The target is a type II toxin-antitoxin system RelE/ParE family toxin from Parabacteroides.

Target sequence: MAKIIEWTPTAQHNIEQITFFYQPLSSLYTAKLIRLLKASIDLLETNPQLGFVEPLLESCQVCFRSLVVGYYKIVYWIDRDIIYIAHIFDCRQSPDKLKEIAN

Starting nanobody, numbered sequentially along the chain: QVQLQESGGGLVQAGGSLRLSCAASGSISSINPMTWYRQAPGKQREWVATMLSSGRKKYASSVEGRFTLSRDNAKNTVYLQMNSLKPEDTAVYYCNLNDLDGNYWGQGTQVTVSS

A model of the two together, with the target as the first chain:
Amino acid sequence: MAKIIEWTPTAQHNIEQITFFYQPLSSLYTAKLIRLLKASIDLLETNPQLGFVEPLLESCQVCFRSLVVGYYKIVYWIDRDIIYIAHIFDCRQSPDKLKEIAN
Amino acid sequence: QVQLQESGGGLVQAGGSLRLSCAASGSISSINPMTWYRQAPGKQREWVATMLSSGRKKYASSVEGRFTLSRDNAKNTVYLQMNSLKPEDTAVYYCNLNDLDGNYWGQGTQVTVSS
Repeated sequence: MAKIIEWTPTAQHNIEQITFFYQPLSSLYTAKLIRLLKASIDLLETNPQLGFVEPLLESCQVCFRSLVVGYYKIVYWIDRDIIYIAHIFDCRQSPDKLKEIAN
Repeated sequence: QVQLQESGGGLVQAGGSLRLSCAASGSISSINPMTWYRQAPGKQREWVATMLSSGRKKYASSVEGRFTLSRDNAKNTVYLQMNSLKPEDTAVYYCNLNDLDGNYWGQGTQVTVSS
């Protein structure tokens, strides 16, 4: 059965920041990037374990998974029939910023 | 799908003001920044200003301090208040919505600033 995708407020903020940064530079690049991220997230509906278990978040009670798309990690977890998109993380940042997702 | 309609363009003397509107209809997601671009004859389209649904805004340096974005969420409409207009502001102004489900453009509205 297909899972339901739920966008957390943090993930919504992440995608808004990406678009806010790139729209002045190139509307075409922005559109392609957003479409790629969304298409990759939509694949999780029928492939919930497509992302790898996130080793930087293994100590968390929640089992986070990451799907790499270009320079970004789509960080998510699965709860029954729902996939929660926790972050869209720019991998060019310090890995320490990813660990902040735990709290 | 989303459809965009610009309005409020026209002819104005230098130093004057105009308010452009971009009305969106259809199904709009919560992640939908609205952007104004403009294109003068013989020039490439240039970015003017961007507004997030959260209300965060930024402007091109050429218009900052003169142009102001605002939003009426009940009407799904973004406004561009253009003050202290200059002849170099003469262009067709386009609004753009870059949504998770698509990239949408209006047909444009002409702004002409006479000296």

All structures and effects on binding here are computational predictions, not measurements.

The first candidate made two replacements in the starting nanobody, L52F in CDR2 and L100D in CDR3, and was expected to reduce affinity. F52 kept leucine's packing against the target's E16 and F20 and also reached T19. D100 exchanged packing on the target's W7 and K38 for a salt bridge with K38. Nearby, the binder's R56 paired with target E16, while S53 lost its hydrogen bond to it. The new contacts may not have made up for those surrendered, and the starting design remained the template.

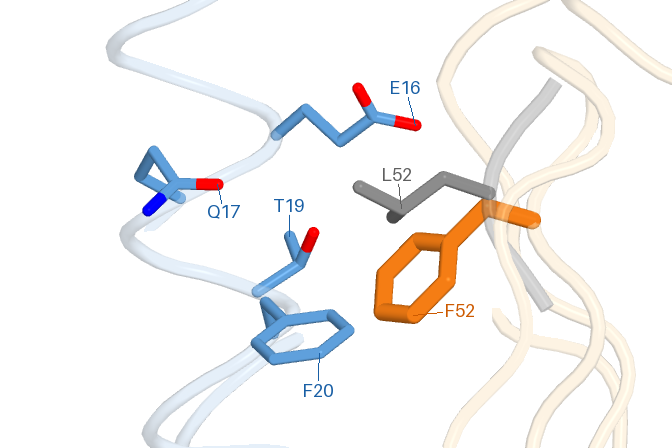
L52F beside target residues E16, Q17, T19 and F20, with the old side chain in gray, the new one in orange and the target in blue. Throughout, dashed lines are the polar contacts of just the one model drawn; the text goes by what most predictions agree on, which may be fewer bonds.

Combining S30T in CDR1 with D99L, D101Q and G102W in CDR3 was expected to reduce affinity sharply. The binder's D101 had formed a salt bridge with target K38, which neutral glutamine cannot do, while the other three positions had only grazed the target. Tryptophan might also have crowded a loop that previously held glycine. The candidate could not be placed reliably on the target, so both explanations remained tentative.

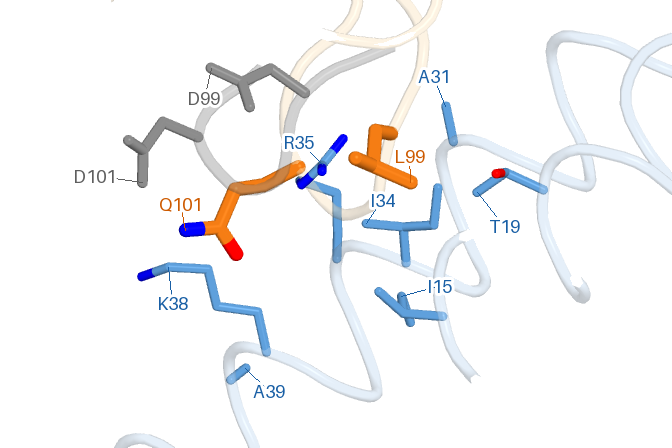
D99L and D101Q, overlaid on the template's pose, near target residues I34, R35 and K38.

P33S in CDR1 and S53I in CDR2 were together expected to enhance affinity greatly. Proline had packed against target T19, whereas serine only brushed T19 and Q23. Isoleucine gave up the old serine's hydrogen bond to target E16 and found no stable partner. The gains lay elsewhere: the binder's T35 packed on target Q23, Y37 added a hydrogen bond to Q23, and L52 reached T19, although I31 lost contact with Q12. Removing a rigid proline may have let the binder settle differently, but the two effects were not separated. This candidate became the template.

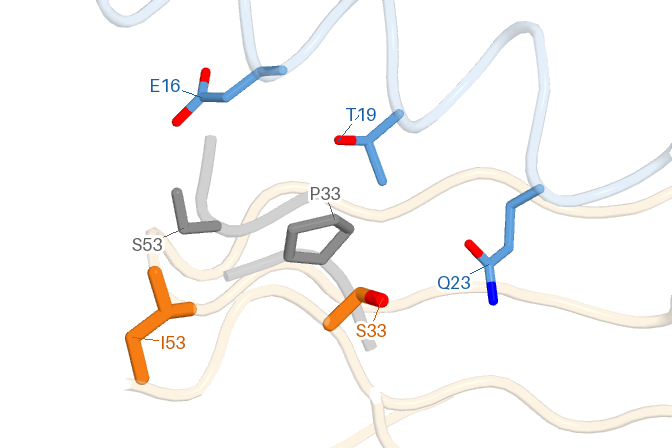
P33S and S53I with target residues E16, T19 and Q23.

A large reduction in affinity was predicted for L52Y with D101Y. Y52 covered the same target residues as leucine, E16, T19 and F20. In this template D101 had a backbone hydrogen bond to target R35, and tyrosine packed on K38 instead. The binder's I31 gained packing on target W7, Q12 and I15, but R56 lost its salt bridge with E16 and N103 left L28. The larger rings may have shifted the binder into a poorer fit.

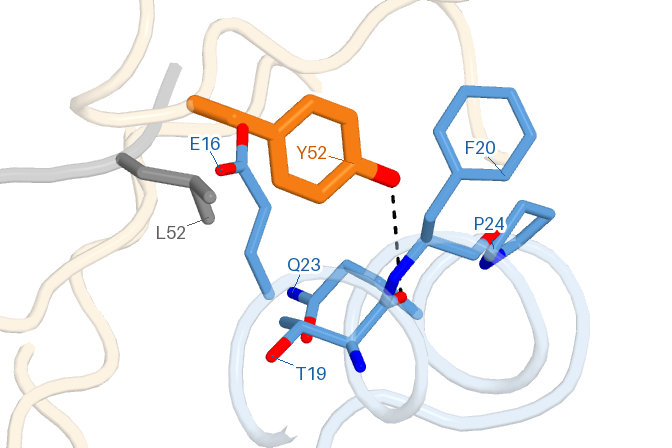
L52Y among target residues E16, T19, F20, Q23 and P24.

Four CDR2 replacements, I53S, S54N, R56S and K58I, were expected to reduce affinity substantially. In the template, S54 hydrogen-bonded to target E16, while R56 formed a salt bridge with E16, hydrogen-bonded to Q17 and joined K58 in packing on F20. The long chains of arginine and lysine can lie along an aromatic ring, so shortening both plausibly uncovered the target's F20. No dependable pose emerged to check this.

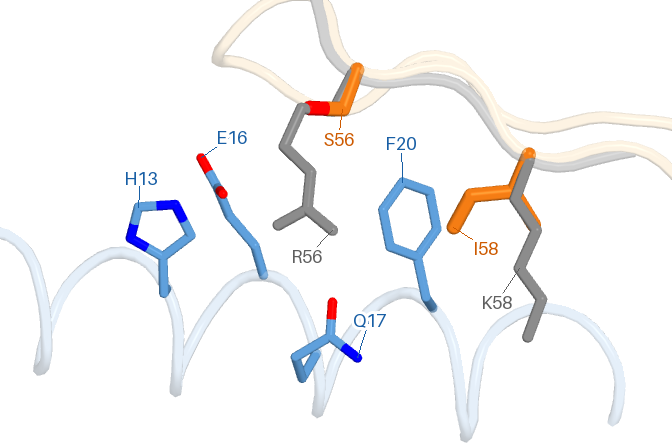
R56S and K58I, superimposed on the template's pose, near target residues E16, Q17 and F20.

The next candidate paired K58Y in CDR2 with N103L in CDR3, and its expected affinity fell steeply. K58 had rested on target F20, and N103 had hydrogen-bonded to target S27 while packing on S27, L28 and A31. Leucine removed the polar group from that spot, and tyrosine put a ring in place of a flexible chain. With the binding mode uncertain, this candidate alone could not show which mattered.

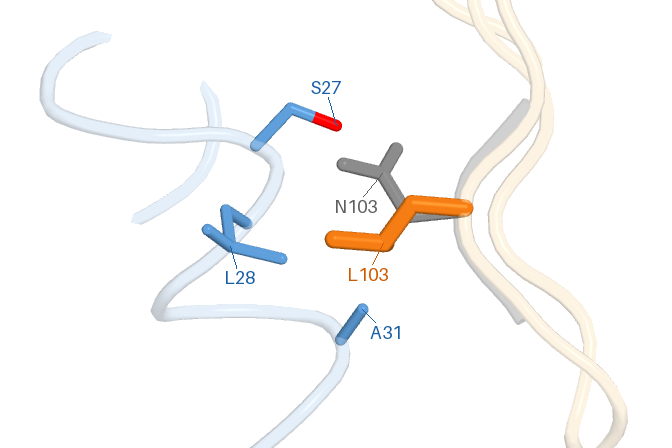
N103L, laid onto the template's pose, beside target residues S27, L28 and A31.

L52N in CDR2 with N96T in CDR3 was also expected to reduce affinity considerably. N52 hydrogen-bonded to the backbone of target E16 and still packed on E16 and F20, but lost leucine's contact with T19. N96 had hydrogen-bonded to target Q23 and S27, whereas the shorter threonine scarcely reached Q23. The binder's R56 also lost its bond to target Q17. The new backbone bond apparently did not repay these losses.

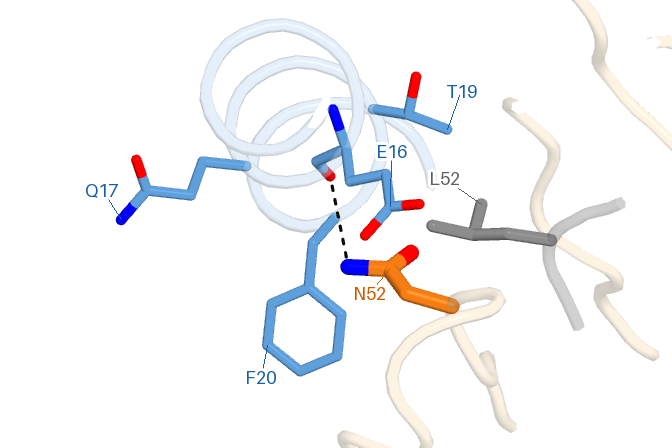
L52N with target residues E16, Q17, T19 and F20.

For R56F with L100V, the prediction was a marked reduction in affinity. Phenylalanine packed on target E16 and F20 but could not reproduce arginine's salt bridge with E16 or hydrogen bond to Q17. V100 made a backbone hydrogen bond to target R35, which leucine had only skimmed, while the binder's N96 lost its bond to target S27. This suggested that packing alone was a poor substitute for arginine, although L100V may have contributed.

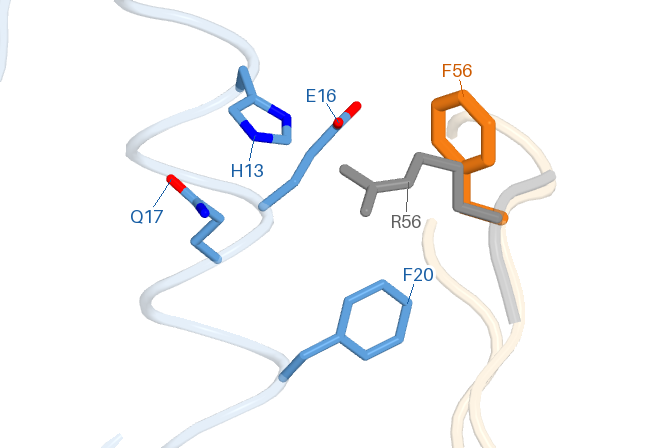
R56F beside target residues H13, E16, Q17 and F20.

Introducing two aspartates into CDR2, S54D and R56D, was expected to reduce affinity strongly. Both original residues had made polar contacts with target E16, and the replacements put negative charges beside that acidic side chain. Aspartate is also much shorter than the arginine that had lain on target F20. Repulsion was a reasonable inference, though the modelled complex was too uncertain to show it.

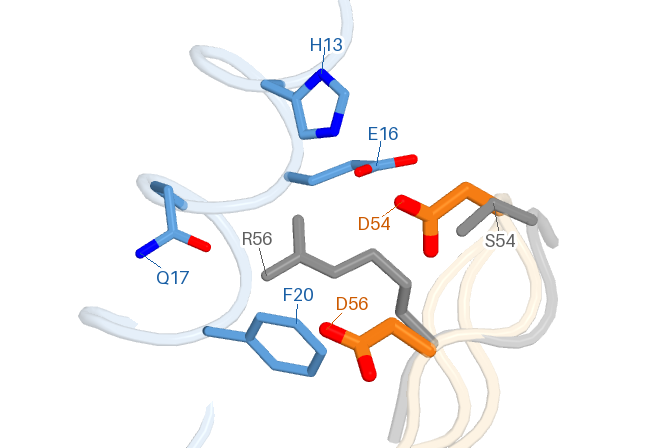
S54D and R56D, overlaid on the template's pose, near target residues E16, Q17 and F20.

S54N, R56S and K58I returned, this time with N103S, and again a large reduction in affinity was expected. The candidate altered the residues facing target E16 and F20 and shortened the one lying against S27, L28 and A31. It yielded no reliable pose. Since I53 was retained here, reverting that position was probably not the sole problem in the earlier CDR2 candidate.

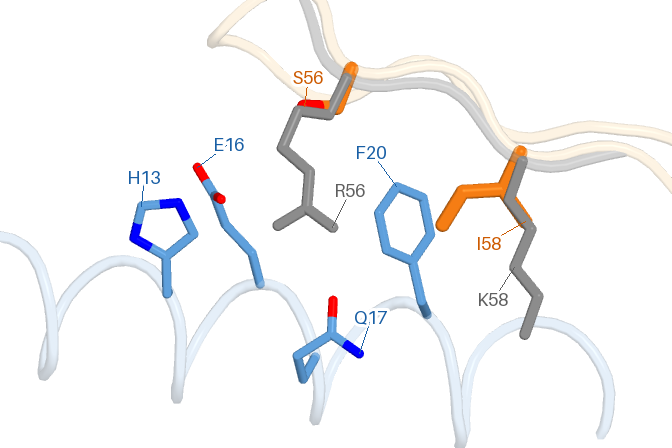
R56S and K58I, placed on the template's pose, with target residues H13, E16, Q17 and F20.

A candidate carrying S33Y, R56Y, N96L and N103H was expected to reduce affinity severely. Tyrosine added bulk where S33 sat near target T19 and Q23, and leucine could not make N96's side-chain hydrogen bonds to target Q23 and S27. The binder's contacts through R56 and N103 were put at risk too. Without a trustworthy arrangement of the two proteins, no single replacement could be blamed.

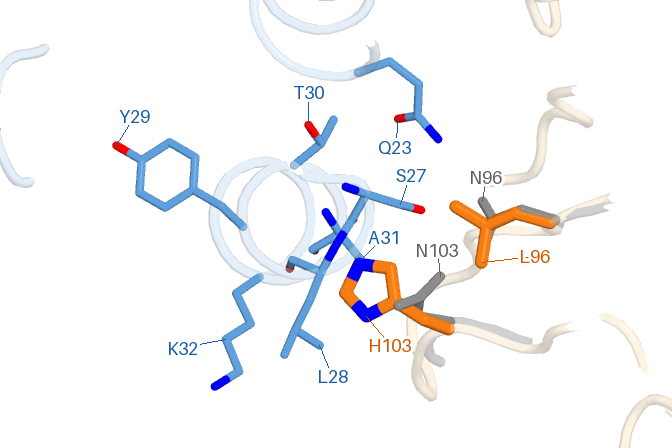
N96L and N103H, superimposed on the template's pose, near target residues Q23, S27, L28 and A31.

Expected affinity dropped a long way with I31F, K58I, L100I and N103S. I31 had no persistent contact in the template, and L100 only brushed target R35 and K38. K58 and N103 had clearer roles, against target F20 and the patch around S27, making their replacements the more obvious suspects. The candidate's position on the target remained unresolved.

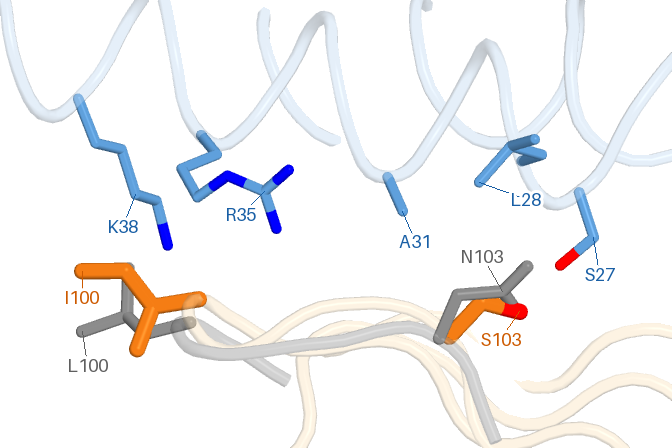
L100I and N103S, laid onto the template's pose, with target residues S27, A31, R35 and K38.

N32Y, S33A, K58V and N103R together were expected to reduce affinity heavily. N32 had lightly touched target I34 and K38, and S33 had lain near T19 and Q23. Valine offered less reach toward target F20 than lysine, while tyrosine and arginine needed more room than the asparagines they replaced. These were possible causes only, as no convincing pose was found.

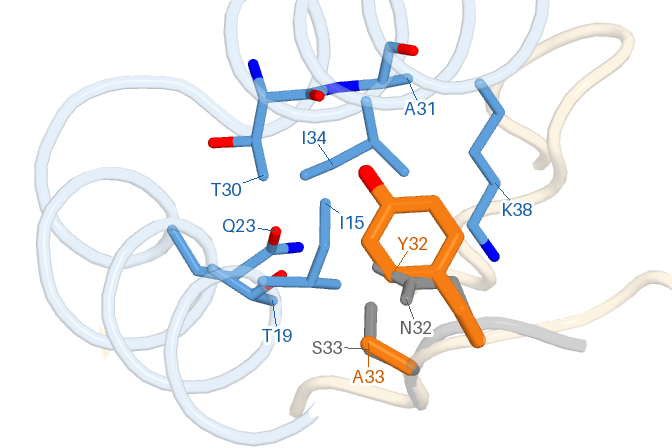
N32Y and S33A, overlaid on the template's pose, near target residues T19, Q23, I34 and K38.

S30G, K58Y, D99T and N103D together were expected to enhance affinity. Where lysine had simply packed on target F20, Y58 packed on F20 and P24 and hydrogen-bonded to the backbone of T19 and F20, using both its ring and its hydroxyl. G30 made no lasting contact, T99 grazed target I34, and D103 kept only the packing on A31. Elsewhere, the binder's N32 packed on target T19, S33 hydrogen-bonded to Q23, and D101 formed a salt bridge with K38. In exchange, the binder's T35 lost its hydrogen bond to target Q23, T50 its packing on F20, and R56 its salt bridge with E16.

Y58 offered the most visible explanation, but it was not tested alone. Its presence here suggested that N103L had been the liability in the earlier pairing, or that tyrosine depended on its new companions. This candidate became the template.

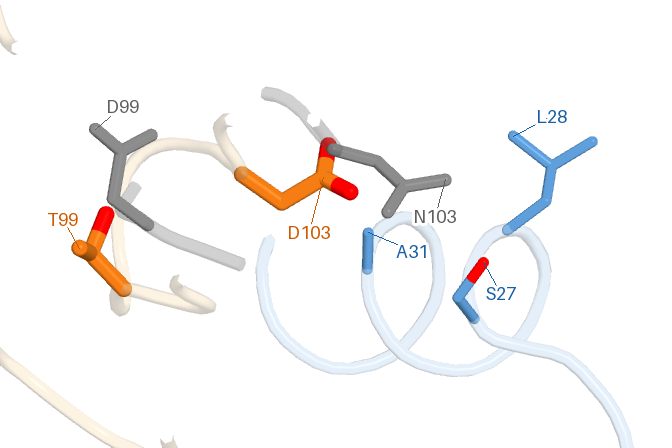
D99T and N103D, with target residues S27, L28 and A31.

On that template, S33R, R56N, N96T and G102F were expected to reduce affinity sharply. S33 now hydrogen-bonded to target Q23 and R56 packed on F20, while N96 and G102 made only glancing contact. Arginine may have been too large for serine's place, and asparagine too short to cover the target's F20. The pose was too doubtful to confirm either idea.

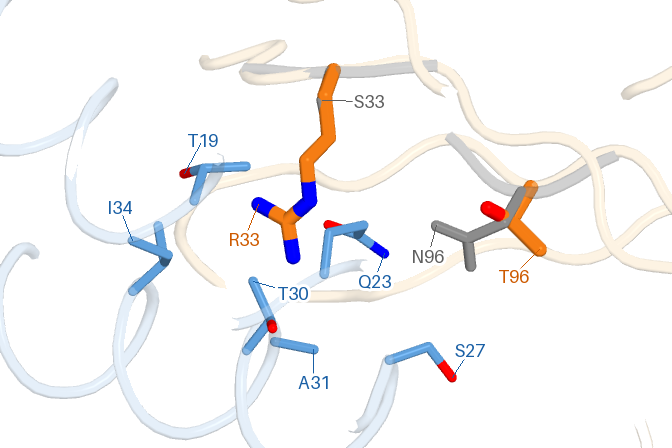
S33R and N96T, placed on the template's pose, near target residues T19, Q23 and S27.

A large reduction in affinity was predicted for S33K, S54N, Y58I and N98W. The replacements affected S33's hydrogen bond to target Q23, S54's bond to E16, and Y58's packing and backbone bonds around F20. Tryptophan also added bulk where N98 had skimmed target Q23, A31 and I34. Isoleucine lacks tyrosine's ring and hydroxyl, a plausible cost, but no credible complex emerged.

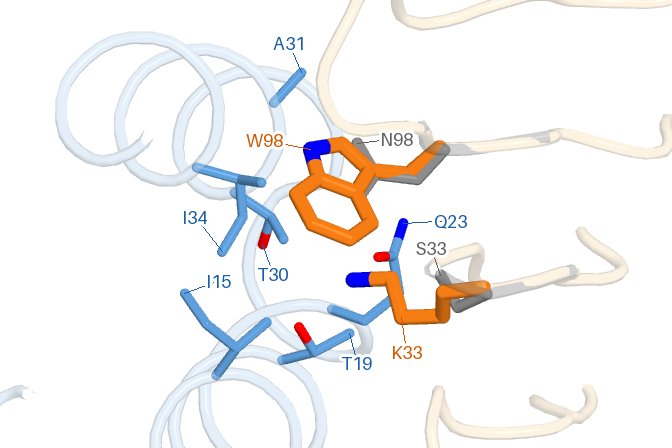
S33K and N98W, superimposed on the template's pose, near target residues T19, Q23, A31 and I34.

The best design carried S30G, P33S, S53I, K58Y, D99T and N103D. Its interface was confidently modelled, and its expected affinity was far above that of the starting nanobody.

Final sequence: QVQLQESGGGLVQAGGSLRLSCAASGSISGINSMTWYRQAPGKQREWVATMLISGRKYYASSVEGRFTLSRDNAKNTVYLQMNSLKPEDTAVYYCNLNTLDGDYWGQGTQVTVSS

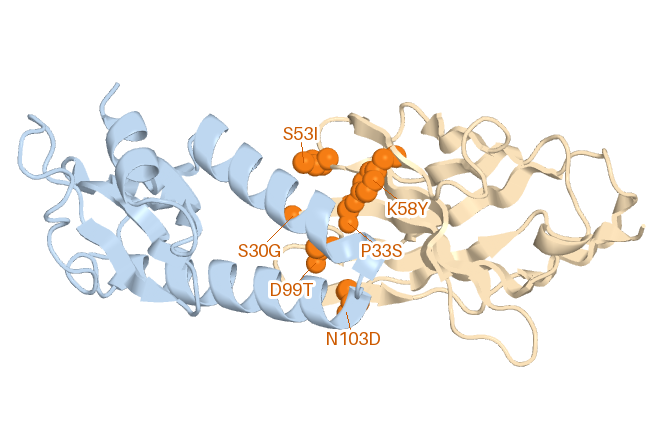
The whole final complex, with the target in pale blue, the binder in pale orange and the side chains that differ from the start as orange spheres.

The predictions favored a binder that covered the target's helical surface from E16 to K38. Around target F20 and P24, they favored leucine at binder position 52, a long arginine at 56 and tyrosine at 58, supported by framework W47. Small polar residues suited the neighboring sites, with the binder's S54 bonding to target E16, N32 to T19 and S33 to Q23. Framework Y37 and T35 also engaged target Q23, and R45 and W105 met S27. In CDR3, L100 and acidic D101 addressed target K38, though D101 also lay near the like-charged D42, and D103 rested on A31.

The predictions disfavored candidates with acidic residues facing target E16, bulky residues at binder position 33, short branched ones at 58, or any of the tested replacements for L52 and R56. Because every candidate changed several residues, these preferences are inferences from combinations rather than isolated effects.